# Reading an Antibody Interface on a Bacterial Monooxygenase

Our starting design is an antibody Fv, a pair of heavy and light variable domains, modelled against a mostly helical surface of an antibiotic biosynthesis monooxygenase from Pseudomonadota. Every structure and outcome here comes from computation, with no experiment behind it.

Target sequence: MEIRQLLALGTTMLAMASAPAFAQDSREPYVRVAEIEIDPGQLESYKAAVNEQIEAAVRLEPGVLALYAVADKENPARILVFEMYADVEAYRAHLETDHFKKYKFTTQDMVKSLKLRDAVPIRLGAKPR

Starting design: VH: QVQLQESGPGLVKPSETLSLTCTVSGFFTDSQTWHWVRQAPGKGLEWLGVIDYEGFALYNTPFTSRLTISVDTSKNQFSLKLSSVTAADTAVYYCARRTFDSTYHWGQGTLVTVSS VL: EIVLTQSPDFQSVTPKEKVTITCRASQSVFGRLHWYQQKPDQSPKLLIKHATTLESGIPSRFSGSGSGTDFTLTINSLEAEDAATYYCQQTGPVPRTFGQGTKLEIK

Backbone model:
């Protein structure tokens, strides 16, 4: 039942990208929030994989503006990922990278559930560092 | 319980394309991945690549220029094409399916000989 | 790419004895290490998944231990039918890799 949600991470962009004809300004960041439940026995392996993917994505992809992954303090197997891309095309390019595909196939059987939400920014603030 | 069966020519000429199909007795689901593995005579197992339900594929590095894996979920089949073969590509080729519980189901393997 | 090195490459053993086979990974694969048995002209058969979990239908004389980089397959009281080649496989990072194999023969 929950396995379909892992594939939805890889497919959600295609379905959404085919829809908007009056799409947002191409200069607006594309923001997503992922809620991920990990098999607790696989959590350390998952953390290694997602850390490697985020490090590579931020270093290699100018269109990846932020990828923040955090674990719930009281339930560390519950992960929240805030994703910010320069635009939808930057997100599509991200999905085609070797580091994303490596992460996808490495973690596919570690994820018990995945909920993805597209988000509209209200305000995006961060200090440099 | 689930069965996988490789099919295709057992003899391929050098420089030609090796083409195999794996037919699976169960339905394809988005929780599964499909793999090709080979074993040269007297040698160990070599993982070739993987494909998912949506057709995203990833190949082992030595094969990225020659290997294509594809999937047809409506026919419960996935396939392998390896171009520009040489005698070094002679092997038993296995297809395999992996599910969420990490259970691998292997086909029985098919020998492909690359020879003039 | 993660290299898996098995030891020994070959072992001739007497029935009823305990056999241990080791697999060392060049980098941590955490617990994502699996053991397969392969008899001549057969496909590999999964014995142990995730380092320690016995696959359904596999005799309890097989067990696995280890994590990170060092793993062991143990056959407690070897049976004649256990003569085979044994492979470890990692499913941590892609590409998936296998050890070079350990051949067990019966004396």

Numbering runs sequentially along each chain. Antibody residues are marked heavy or light.

Target F105 is surrounded by heavy T33, V50, D52 and L58 and light V94, while light R96 hydrogen-bonds to its backbone. Salt bridges join heavy D52 to target K104, and heavy R98 and light R32 to target D109. Light F30 rests on another helical stretch, at target E44, S45 and A48. This design is the running best as we begin.

## The light chain's loops

What happens with light H50N + V94E?

Result: The pair is predicted to be highly damaging and is dropped. Light H50 only grazes target Q42, whereas light V94 lies against target K102 and F105. After the swaps, the antibody cannot be placed reliably. A carboxylate beside an aromatic face may be costly to strip of water, but we cannot separate the two swaps.

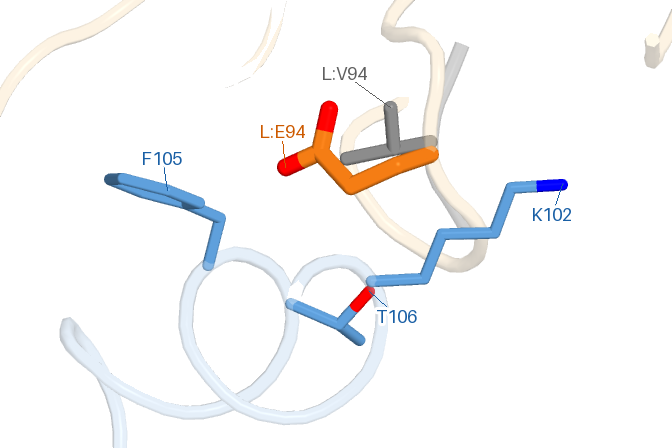
Light V94E near target K102, F105 and T106, with the old side chain gray, the new one orange and target residues blue. Throughout, dashed lines are the polar contacts of just the one model drawn; the discussion ignores those that don't recur across predictions.

How does light R96K, one positive side chain for another, fare?

Result: It underperforms badly in silico, so arginine stays. Light R96 hydrogen-bonds to the backbone of target F105, and the lysine design has no dependable bound arrangement. Charge alone seems insufficient: arginine's reach and flat, hydrogen-bonding tip probably matter.

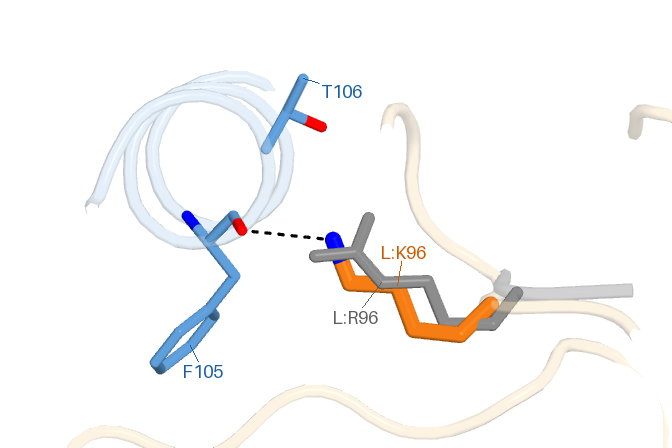
Light R96K beside target F105 and T106.

What would you expect of heavy E54D + light R32I?

Result: This design comes out far behind in the prediction and is discarded. Heavy E54 has no consistent partner, but light R32 hydrogen-bonds to target Q42, pairs with target D109 and leans on target M110. The new complex is too uncertain to read. Isoleucine may suit this polar patch poorly, although neither swap is tested alone.

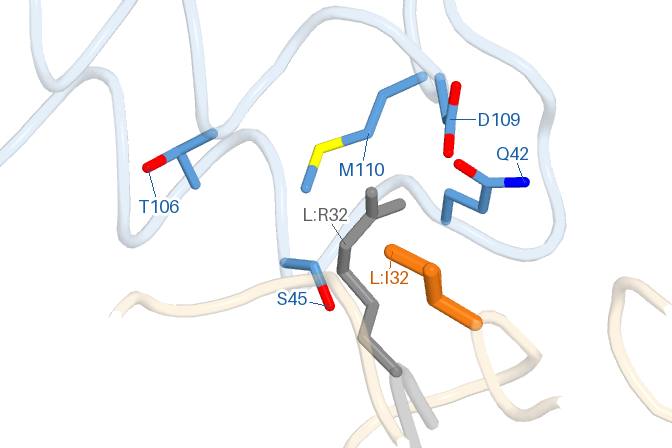
Light R32I with target Q42, D109 and M110.

## Heavy CDR-H2 and light CDR-L1

What does heavy L58Y do?

Result: It is predicted to boost binding greatly, and becomes the running best. Leucine touches target K101 and F105; tyrosine keeps both and adds target K102. Its broad ring plausibly covers the phenylalanine and the lysines' hydrocarbon stems more fully. Elsewhere, heavy F56 now meets target F105 and heavy R98 hydrogen-bonds to target Q108, suggesting that the wider interface adjusts too.

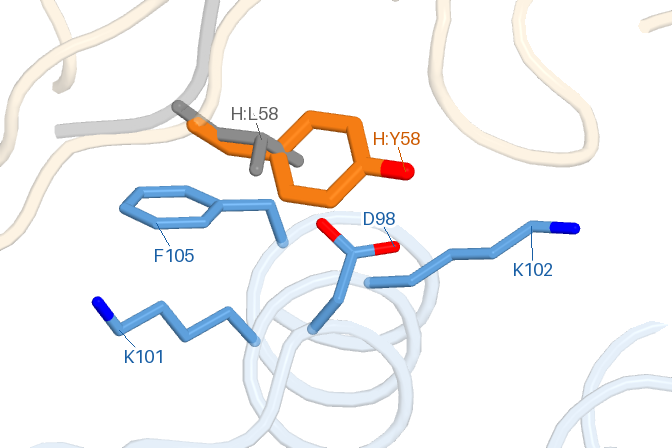
Heavy L58Y alongside target K101, K102 and F105.

Where does light R32Q leave us?

Result: The swap is predicted to be neutral and is not carried forward. Glutamine keeps the hydrogen bond to target Q42 and lies against target Q42 and S45, giving up arginine's contacts with target D109 and M110. Heavy T33 and F100 pick up target Q108 and K112, respectively, while heavy R98 loses its hydrogen bond to target Q108. This salt bridge appears dispensable when other contacts compensate.

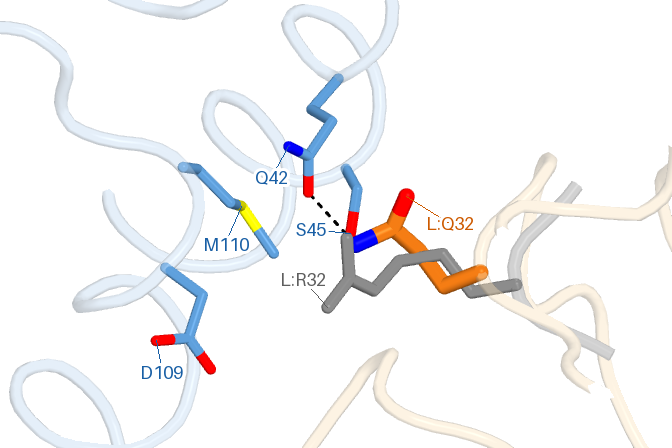
Light R32Q among target Q42, S45, D109 and M110.

What about heavy Y58W + light F30M?

Result: Together they are predicted to be severely deleterious, and neither is kept. Heavy Y58 covers target K101, K102 and F105, and light F30 covers target E44, S45 and A48. With both replaced, no trustworthy placement emerges. Tryptophan may be too bulky, or flexible methionine a poor substitute for a ring, or both.

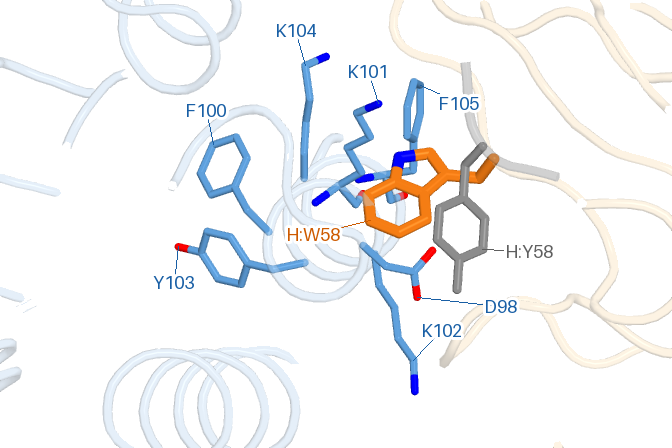
Heavy Y58W, laid onto the earlier design's pose, near target K101, K102 and F105.

How does light F30R compare with the running best?

Result: It is predicted to diminish binding, so phenylalanine remains. Arginine still touches target E44 and hydrogen-bonds to target S45, but loses target A48 and forms no salt bridge with the glutamate. A ring lying along this helix seems worth more than the new hydrogen bond.

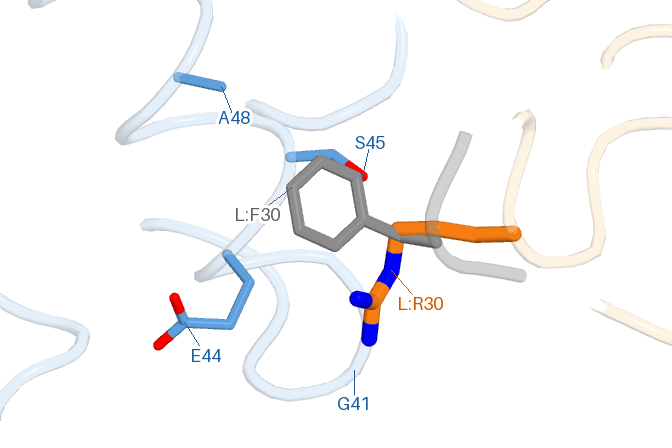
Light R30 replacing F30, with target E44, S45 and A48.

## The heavy chain's rim

What follows from heavy E54A?

Result: The design falls far behind in the prediction and is set aside. Heavy E54 merely brushes target A8 and T12. Alanine has no lasting contact, while heavy T33 gains one with target Q108. These small changes do not explain so large a loss.

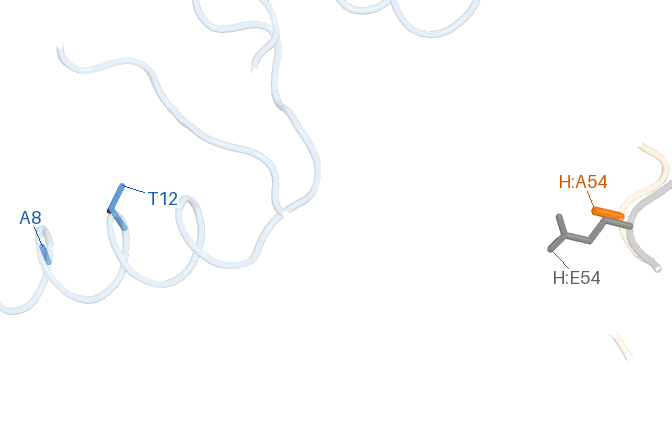
Heavy E54A near target A8 and T12.

And how does heavy D30S do?

Result: It is predicted to be tolerated, without gain, leaving the running best unchanged. The aspartate touches target R4 but also sits near the like charge of target E2. Serine engages neither, so losing a contact and relieving a repulsion may cancel out.

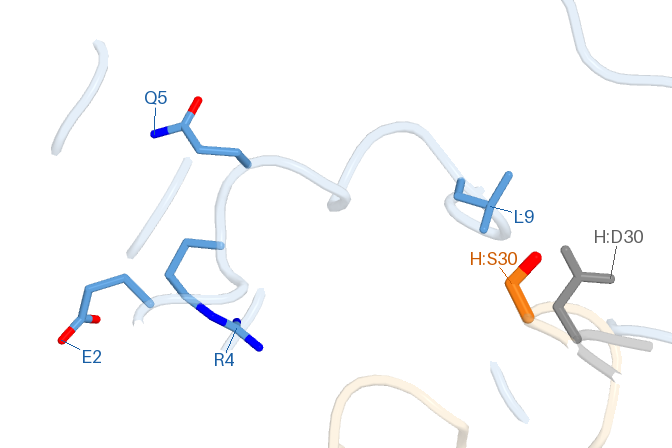
Heavy D30S with target E2 and R4.

## Around target F105

What do you make of heavy Y58I?

Result: In silico it underperforms by a wide margin, and tyrosine is retained. Where tyrosine spans target K101, K102 and F105, isoleucine yields no reliable complex. Since leucine supports a bound arrangement in the starting design, shape probably matters as well as size: isoleucine branches closer to the backbone.

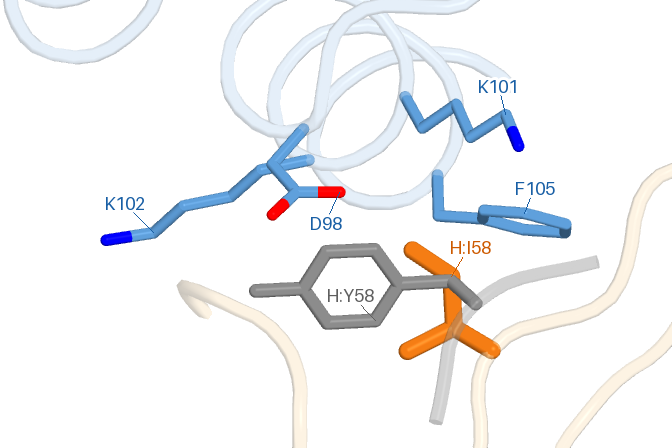
Heavy Y58I beside target K101, K102 and F105.

Which way does heavy F56M + light V94M go?

Result: This pair is predicted to be advantageous and becomes the running best. Heavy F56 touches target K104 and F105, whereas heavy M56 reaches target F100, K101 and F105. Light M94 gives up valine's contact with target K102, but stays against target F105 and preserves a backbone hydrogen bond to target T106. Flexible, nonpolar methionines may mould better to this helix, though neither swap can claim the credit alone.

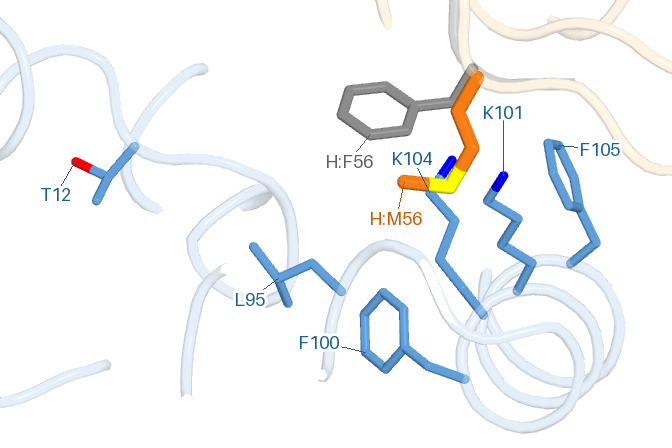
Heavy F56M among target F100, K101, K104 and F105.

## Heavy CDR-H3 and the rim

What is the effect of heavy E54D + R98A?

Result: The design comes out about level in the prediction and is not adopted. Heavy E54 now skims target T11, and heavy R98 forms a salt bridge with target D109; neither replacement holds a contact. That bridge therefore looks expendable here. Aspartate being tolerated at heavy 54, unlike alanine earlier, hints that an acidic group matters. It also casts suspicion on light R32I in the earlier pairing, although the backgrounds differ.

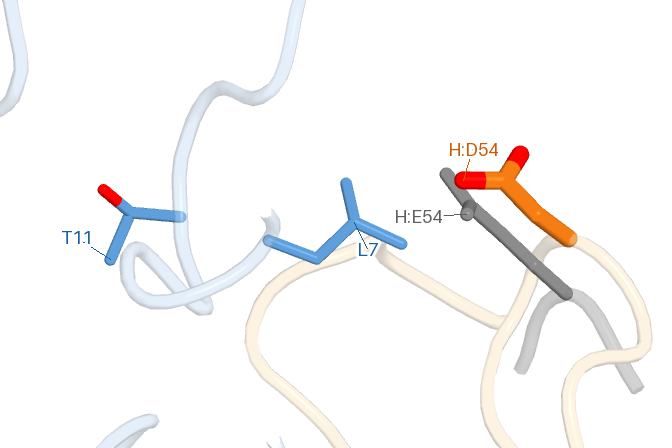
Heavy E54D near target L7 and T11.

How about heavy D30S + Y53K?

Result: These swaps are predicted to be neutral together, and the running best stands. Serine loses heavy D30's faint touch on target L7, and heavy 53 has no regular partner as either tyrosine or lysine. Heavy S102 gains a backbone hydrogen bond to target D109, with no evident benefit. Both swapped positions appear peripheral.

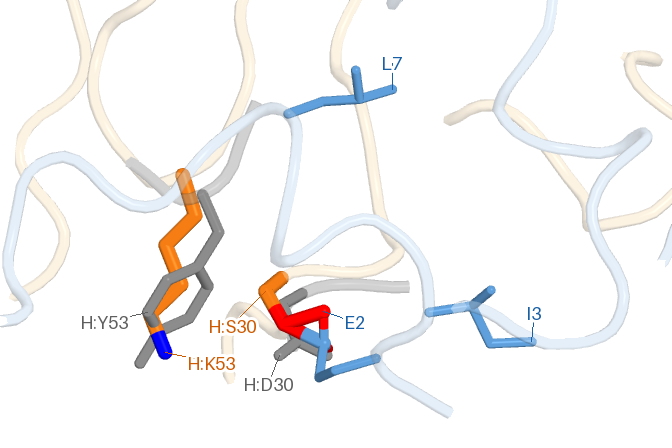
Heavy D30S + Y53K with target E2, I3 and L7.

What does heavy F100S change?

Result: It performs about equally in silico and is not carried forward. The ring rests on target Q108 and D109, while serine only just reaches target D109. Covering those polar side chains presumably offers little hydrophobic reward.

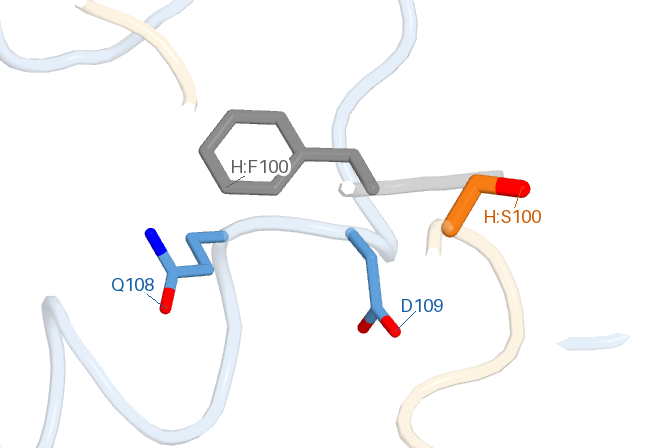
Heavy F100S beside target Q108 and D109.

## The whole interface

The best design overall carries heavy F56M + heavy L58Y + light V94M. It far outperforms the starting design in silico, and its interface is modelled with confidence.

Final design: VH: QVQLQESGPGLVKPSETLSLTCTVSGFFTDSQTWHWVRQAPGKGLEWLGVIDYEGMAYYNTPFTSRLTISVDTSKNQFSLKLSSVTAADTAVYYCARRTFDSTYHWGQGTLVTVSS VL: EIVLTQSPDFQSVTPKEKVTITCRASQSVFGRLHWYQQKPDQSPKLLIKHATTLESGIPSRFSGSGSGTDFTLTINSLEAEDAATYYCQQTGPMPRTFGQGTKLEIK

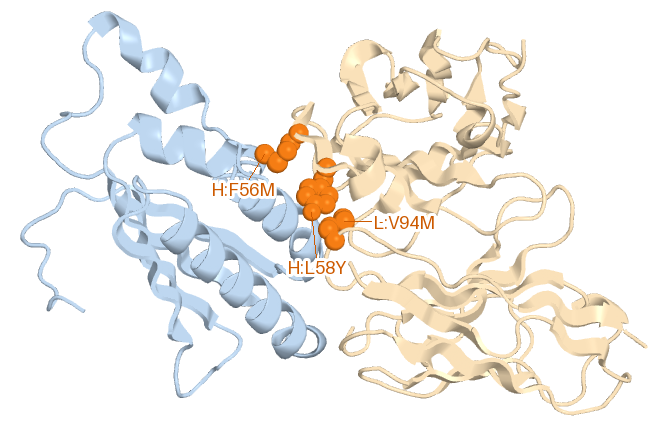
The final complex, with the target pale blue, the antibody pale orange and side chains that differ from the start as orange spheres.

So what does this target want? The predictions favor close packing around target F105: tyrosine at heavy 58, methionines at heavy 56 and light 94 taken together, and arginine at light 96 to reach the target's backbone. Heavy T33, V50 and D52 complete this enclosure, though no swap tests them. On the other helical stretch, the predictions favor phenylalanine over arginine at light 30, and accept arginine or glutamine at light 32.

They disfavor isoleucine at heavy 58, lysine at light 96 and alanine at heavy 54. Glutamate at light 94, isoleucine at light 32 and tryptophan at heavy 58 are suspect, but only from paired swaps. Heavy 30, 53, 98 and 100 appear more forgiving, so fit around target F105 seems to count for more than keeping every salt bridge to target D109.